# Tuning a nanobody against a plant hexosyltransferase

Target, a Spermatophyta hexosyltransferase (possibly one domain of it): MNCFGGNDQNDEAKFRNPKFVSLLNHLRFYLPEIHPSLEKVVLLDDDVVVQKDLTVLFSLDLHGNVNGAVETCLEGFHRFYRYLNFSDTRISAKFDPQACGWAIGMNIFDLIAWKRANVTSRYHNWQEQNADRMLWKTGTLPAGLLTFYGLVEPLDRRCMCLV

Starting nanobody, with residues numbered sequentially along the chain: QVQLVESGGGLVQAGGSLRLSCAASGYVSTIYVMGWFRQAPGKEREGVAAMILRTGTTLYADSVKGRFTISRDKGKNTVYLQMDSLKPEDTATYYCAALSVRRGRLLPTQWGQGTQVTVSS

The predicted pose of the binder on its target:
């Protein structure tokens, strides 16, 4: 019942191009609709190579949060201001421009907590507000920063050794 | 196993319309997402539209938003792609796909044979 299976490495190589994966990346915001019986999912970006067994990630306690992710603001200086338009009051009134970003290439999602927090509805609301492209231009990470705000469990940085 | 069969391709003038169909058969209870992809000569395959079958939720590539509509037939495992206001750059082989999560990624796991769409100017 996890997201890992199959041994077809040739299919992975065929699907790396940006236009092929762009549509698929937005489907991640619909995981409970796609897989209504799953309780926890490890989701990887298409360019991530798994180097070790990821089973340990399923045992991590997310403490009621929805999104287990490795933060990126200390070593990579990736904070909200890099991705979101803080000149727009819809952003500046609600968010700290210095809030920490997180790496989108590996996420552990608690789908029970996801449904409880109505995460897919939060995603829709931000997409509707961004119809004019004034909050962010493009990309999955900016939408994720807003959608999961307050729902992220910081993972130990050593989790990145698995990928 | 799941089999996907596309139909409805053809030659059409710019500004015209065409409707593609994709019928799924076999072990269809495992299909959660169906999508349309296209590939023009000399280019890489790109995503066009997708539908989550359980809920009817649809997603579109920016290049086709407002012109293309993905829909489904209620009594069958068939999805459609209505293509309006067609442009020469929409010329491609269009593929239907069933998508599943594989190795932590949501990817096409089954493809149709493809149907050619040619838009003349």
């Amino acid at each position: 019942m996890n997201c890992f299976g199959g041994n077809d490495q040739n299919d992975e190589a065929k699907f790396r191009n940006p236009k092929f994966v762009s549509l698929l990346n937005h489907l991640r915001f619909y995981l409970p609709e796609i897989h209504p019986s799953l309780e926890k999912v490890v989701l990887l970006d298409d360019d991530v190579v798994v180097q070790k067994d990821l089973t340990v990630l399923f045992s991590l306690d997310l403490h009621g949060n929805v999104n287990g992710a490795v933060e990126t603001c200390l070593e990579g200086f990736h904070r909200f201001y890099r991705y979101l338009n803080f000149s727009d009051t819809r952003i500046s009134a609600k968010f700290d421009p210095q809030a920490c970003g997180w790496a989108i290439g590996m996420n552990i999602f608690d789908l029970i907590a996801w449904k409880r927090a109505n995460v897919t509805s939060r995603y829709h609301n931000w997409q509707e507000q961004n119809a004019d492209r004034m909050l962010w231009k493009t990309g999955t990470l900016p939408a994720g920063l807003l959608t999961f705000y307050g729902l992220v469990e910081p993972l130990d940085r050593r989790c990145m050794c698995l990928v | 196993q799941v089999q996907l069969v596309e139909s409805g391709g053809g030659l059409v003038q710019a500004g015209g319309s065409l409707r593609l169909s994709c019928a799924a058969s076999g072990y269809v209870s495992t299909i959660y997402v169906m999508g349309w992809f296209r590939q023009a000569p000399g280019k890489e395959r790109e995503g066009v539209a997708a539908m989550i079958l359980r809920t009817g939720t649809t997603l579109y590539a920016d290049s086709v938003k407002g012109r293309f509509t993905i829909s489904r037939d209620k009594g069958k495992n068939t999805v459609y792609l209505q293509m309006d206001s067609l442009k020469p750059e929409d010329t491609a082989t269009y593929y239907c796909a069933a998508l599943s999560v594989r190795r932590g990624r949501l990817l096409p796991t089954q493809w149709g044979q493809g149907t050619q769409v040619t838009v003349s100017s």

All structures and binding effects here are model predictions, so experiments might show something different.

## 1. I52R and R103N

Do I52R and R103N loosen the binder's hold on the target?

Yes, the predicted hold is far weaker, and the starting design remains the current lead. In CDR2, I52 lies against target L27, Y30, E33 and I34, while R103 in CDR3 only grazes target L44. The new design has no reliable pose. A charge probably suits I52's largely hydrophobic site poorly, but neither substitution is tested alone.

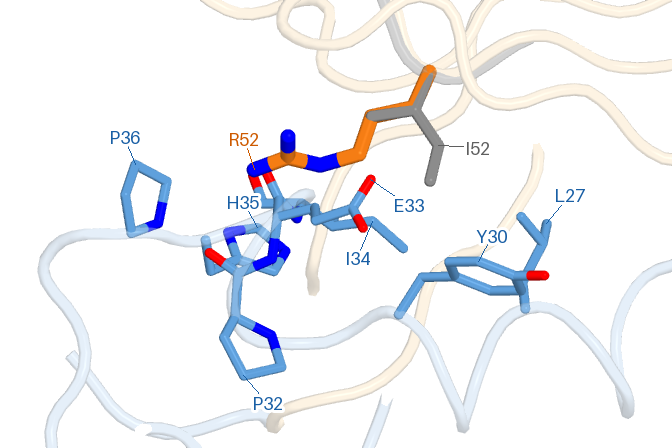
I52R overlaid on the earlier pose near target L27, Y30, E33 and I34, with the old side chain gray, the new one orange and target residues blue. Only one of the repeated predictions is pictured each time, with dashes for its possible hydrogen bonds; the text goes by what most predictions agree on, which may be fewer bonds.

## 2. L59W

Does L59W leave binding unchanged?

Yes, predicted binding is about the same, and the current lead stays. L59 in CDR2 rests on the target helix at H26, L27 and Y30. Tryptophan meets target P18, F20 and L23 in a different pose, perhaps trading one hydrophobic contact surface for another.

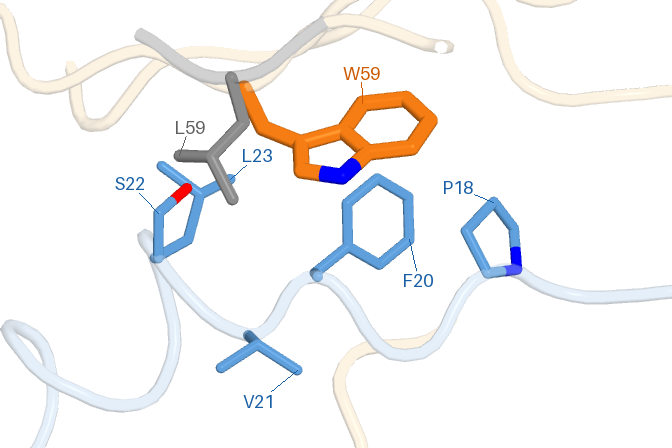
L59W near target P18, F20 and L23, with the old binder overlaid on the new pose.

## 3. R102E

Does R102E leave binding intact?

Yes, and it improves predicted binding, so this design becomes the current lead. Neither side chain at this CDR3 position touches the target steadily. Binder framework residue F37 gains contact with target L24, but the contacts do not explain why reversing the charge helps.

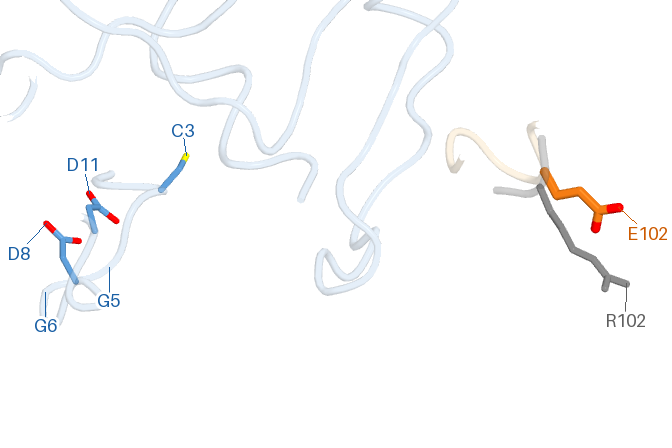
R102E with target C3, G5, G6, D8 and D11.

## 4. Y32D, V33A and A50D

Do Y32D, V33A and A50D together help or hurt?

They hurt predicted binding badly and are dropped. In CDR1, D32 keeps contact with target I34 and hydrogen-bonds to H35, but A33 loses valine's contacts with target L27 and I34. In CDR2, D50 puts a charge against target L23. Lost hydrophobic packing and a poorly solvated carboxylate are plausible causes, though their shares are unknown.

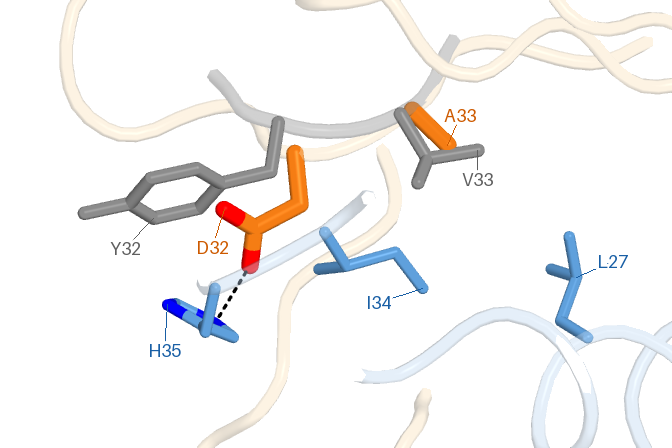
Y32D and V33A with target L27, I34 and H35.

## 5. Y32F and S100D

Would Y32F with S100D be a gain or a loss for binding?

A predicted gain, and the pair enters the current lead. F32 keeps tyrosine's contact with target H35 but leaves I34. In CDR3, D100 hydrogen-bonds to H35, where serine has no steady partner. That bond may offset several packing contacts lost elsewhere, but either substitution could be responsible.

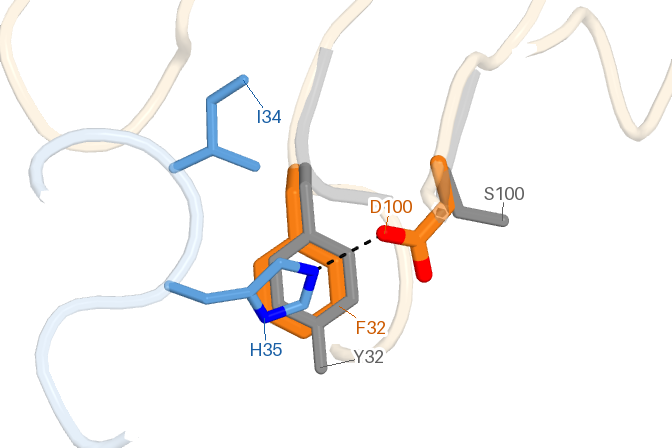
Y32F and S100D with target I34 and H35.

## 6. R54G

Does R54G reduce the binder's affinity?

No, predicted affinity seems steady, and the current lead keeps R54. This CDR2 arginine hydrogen-bonds to the backbone of target E33 and touches E33 and P36. Glycine gives all that up, suggesting these contacts contribute little.

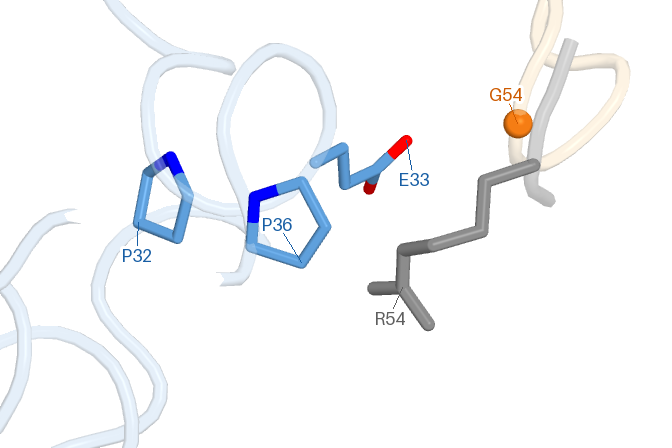
R54G with target P32, E33 and P36.

## 7. T55R and V101F

Do T55R and V101F weaken the hold on the target?

Yes, the modelled hold is weaker, so neither is kept. In CDR2, R55 still touches target E33 but loses threonine's hydrogen bond, and no salt bridge replaces it. In CDR3, V101 only brushes target L31 and V41, whereas phenylalanine presses against both, plus H35 and L43. The added packing does not rescue the pair.

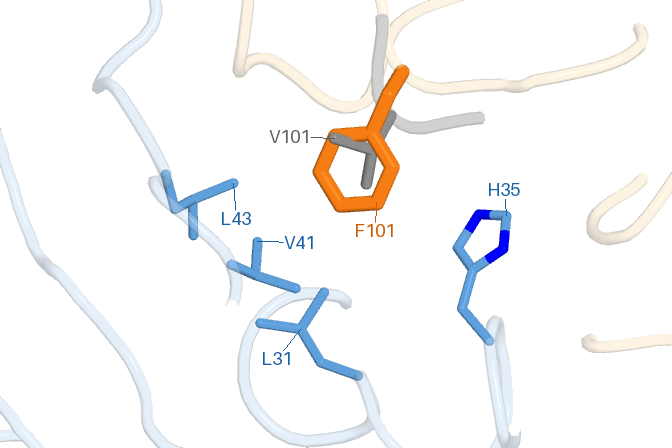
V101F with target L31, H35, V41 and L43.

## 8. F32L and T55R

Do F32L and T55R leave binding unchanged?

No, predicted binding goes down, and the current lead stands. L32 retains contact with target H35 and adds I34, while R55 again lacks the hydrogen bond to target E33. Shared by two weaker designs, T55R is the likely cause, although it is never isolated.

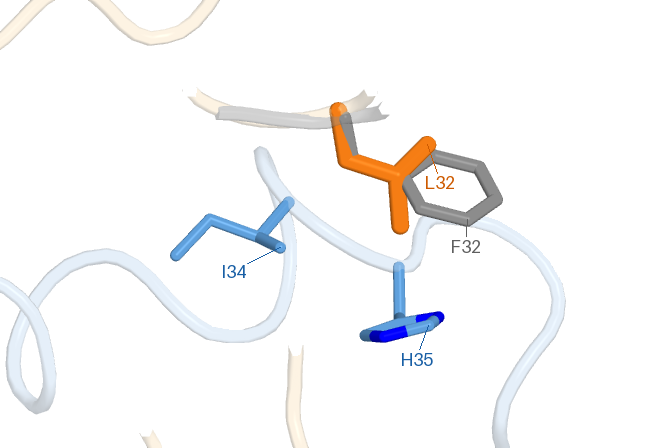
F32L with target I34 and H35.

## 9. F32W

Does F32W leave binding intact?

Yes, computed binding is essentially untouched, so F32 stays. The larger ring reaches target I34 as well as H35. Binder V101 gains contact with H35 while D100 loses its hydrogen bond there, so these and other shifts may cancel out.

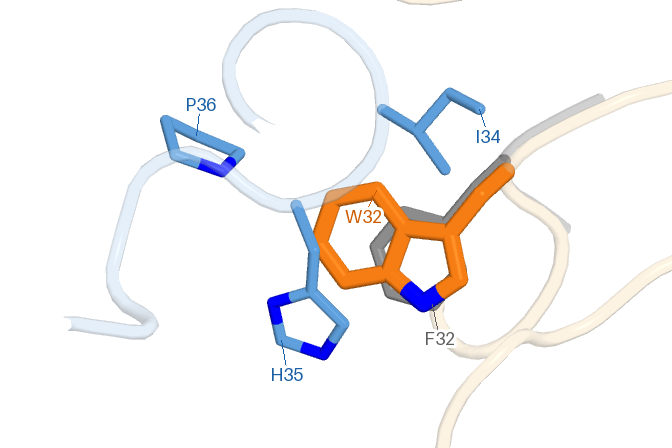
F32W with target I34, H35 and P36.

## 10. L59Y

Does L59Y help or hurt?

Neither, by prediction, and L59 stays. Tyrosine keeps contact with target H26, swaps L27 and Y30 for L23, and hydrogen-bonds to S22. Binder V33 also loses target L27. The new bond may simply compensate for lost packing.

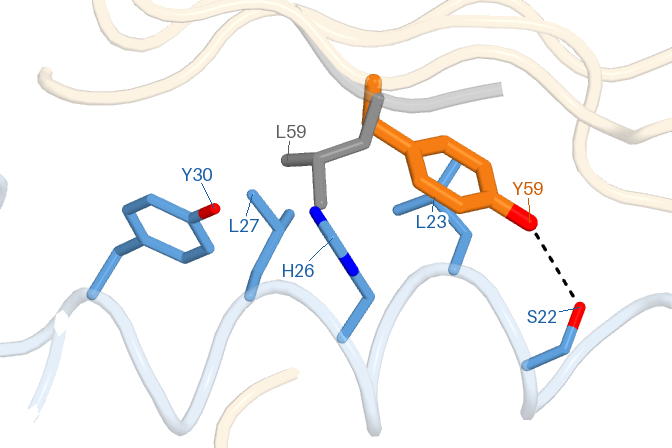
L59Y with target S22, L23, H26, L27 and Y30.

## 11. V101L

Would V101L be a gain or a loss?

Neither one in the model, and the current lead is unchanged. The longer leucine settles against target V41, which valine only skims. That extra hydrophobic contact appears too small to matter alone.

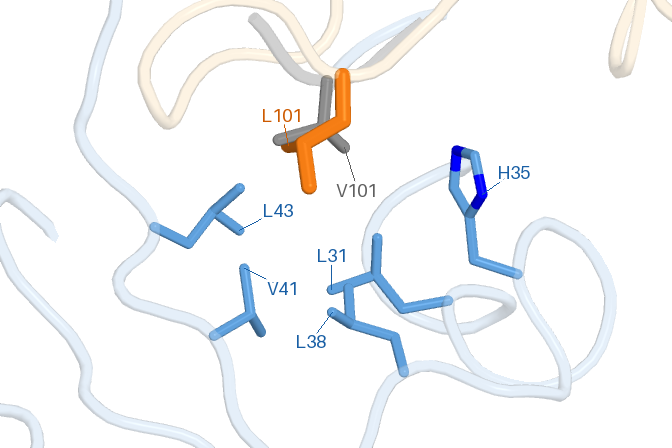
V101L with target L31, H35, L38, V41 and L43.

## 12. R54Y and R105A

Do R54Y and R105A reduce affinity for the target?

Yes, predicted affinity falls steeply, and both are discarded. Y54 keeps only the contact with target P36. In CDR3, R105 lies along target L44 and hydrogen-bonds to the V48 backbone, and alanine does neither. Since R54G is tolerated, losing R105 probably matters more, though tyrosine could carry its own cost.

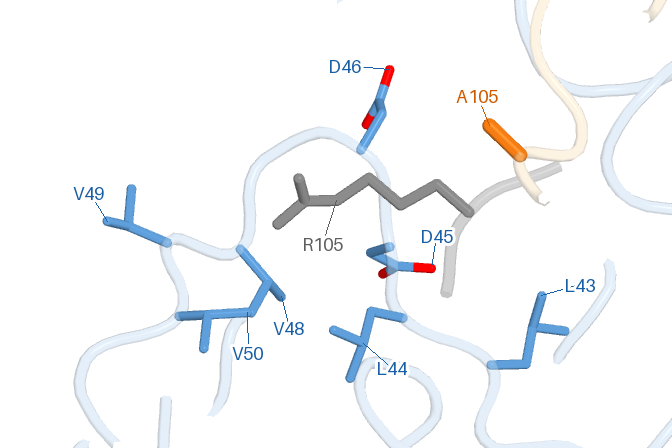
R105A with target L43, L44, D45, D46 and V48.

## 13. F32P, L99I and V101L

Do F32P, L99I and V101L loosen the hold on the target?

No, the predicted hold becomes firmer, making this the current lead. P32 touches target I34 instead of H35, which L101 now contacts along with V41. In CDR3, I99 adds target L27 to leucine's contact with L24. These nonpolar side chains may fit better as a set. V101L alone is neutral, so the gain seems to need at least one of the others.

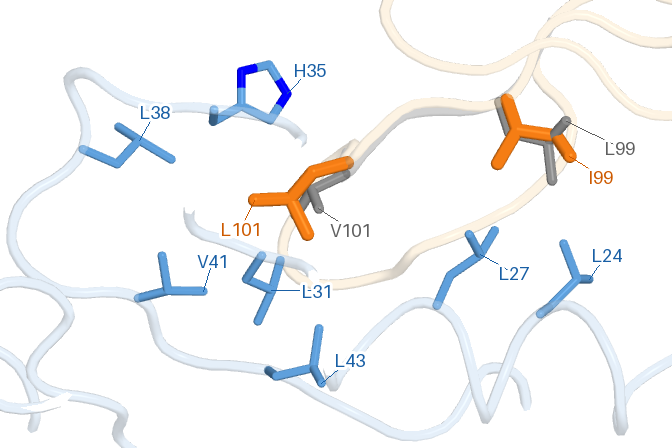
V101L and L99I with target L24, L27, H35 and V41.

## 14. L59F, D100K and L106D

Do L59F, D100K and L106D leave binding unchanged?

No, modelled binding goes down, and none is kept. F59 preserves leucine's contacts, but K100 loses the hydrogen bond to target H35. In CDR3, D106 bonds to H35 while giving up leucine's packing against target L27 and R28. Binder I99 also loses target L24 and L27, so poorer cover of this hydrophobic helix face is a likely cause.

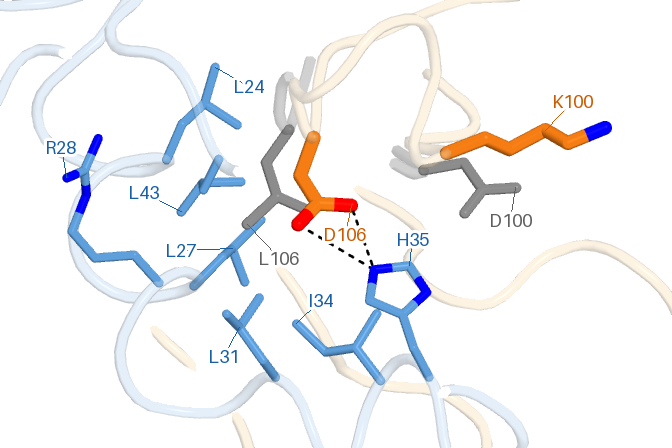
L106D and D100K with target L24, L27, R28 and H35.

## 15. G104R

Does G104R leave binding intact?

Yes, predicted binding hardly moves, and G104 stays. Both CDR3 residues form a backbone-to-backbone hydrogen bond with L44 on a target strand. Arginine adds contacts with target V42, L44 and F58 to no clear benefit, suggesting the backbone matters more here.

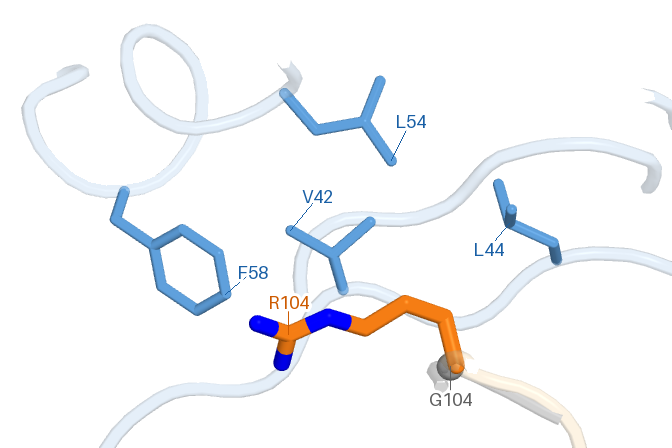
G104R with target V42, L44, L54 and F58.

## 16. I99D and R103W

Do I99D and R103W help or hurt?

They hurt predicted binding severely, so the current lead holds. W103 trades a faint contact with target L44 for packing on F58. D99 loses target L24 and L27, and binder P32, E44 and E46 also lose contacts. A carboxylate facing two leucines is the likelier problem, though it is not tested separately.

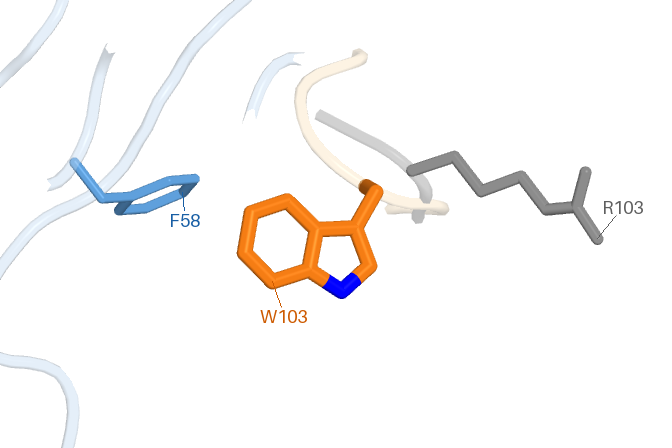
R103W with target F58.

## 17. T55S

Would T55S be a gain or a loss?

Neither is predicted, and T55 stays. Serine keeps the hydrogen bond to target E33, although threonine's packing and binder R54's bond to the E33 backbone disappear. Set beside the T55R designs, this suggests the small hydroxyl is what counts.

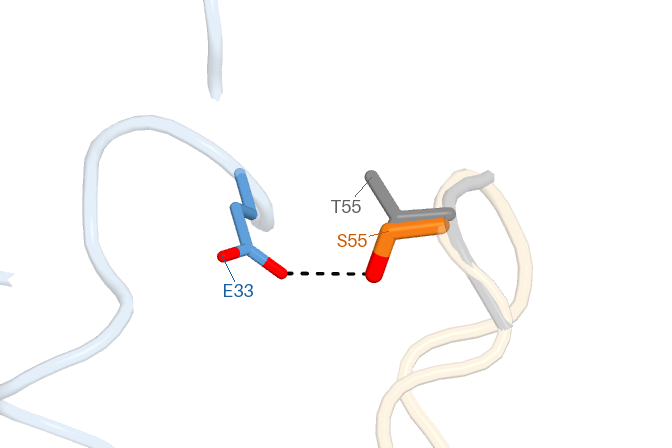
T55S with target E33.

## What this target wants from a binder

The best design is design 13, carrying Y32P, L99I, S100D, V101L and R102E. Its modelled interface is confident, and it is predicted to bind far better than the start.

Final sequence: QVQLVESGGGLVQAGGSLRLSCAASGYVSTIPVMGWFRQAPGKEREGVAAMILRTGTTLYADSVKGRFTISRDKGKNTVYLQMDSLKPEDTATYYCAAIDLERGRLLPTQWGQGTQVTVSS

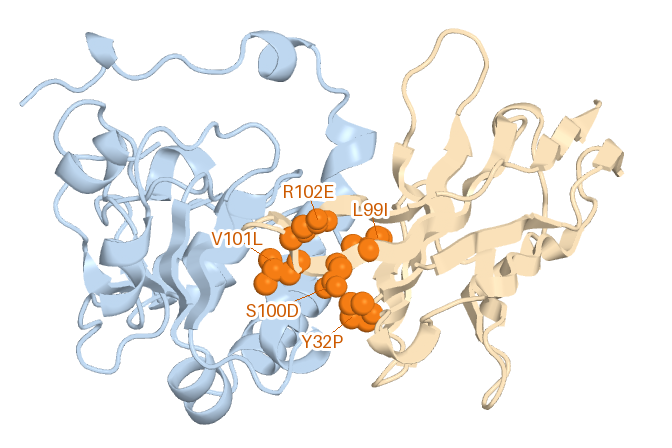
The final complex, with the target pale blue, the binder pale orange and side chains that differ from the start shown as orange spheres.

The predictions favor hydrophobic cover of target F20, L23, L24, L27, Y30 and I34. Binder V33, A50, I52, L59, I99, L106 and P108 supply it, along with framework F37 and W111, while P32 and L101 extend it to target H35 and V41.

Around this core, they favor a small hydroxyl at binder position 55 for target E33, the backbone bond from position 104 to target L44, and R105 reaching the backbone of target D45 and V48. D100 bonds to target H35, though that bond may be replaceable. E102 is preferred to arginine for unclear reasons. Binder positions 32, 54, 59 and 104 each tolerate quite different side chains.

The predictions argue against charges at binder positions 50, 52, 99 and 106, arginine at 55, and trimming V33 or R105 to alanine, although each warning rests on combined substitutions. Extra bulk alone brings no predicted benefit at 32, 59, 101 or 104.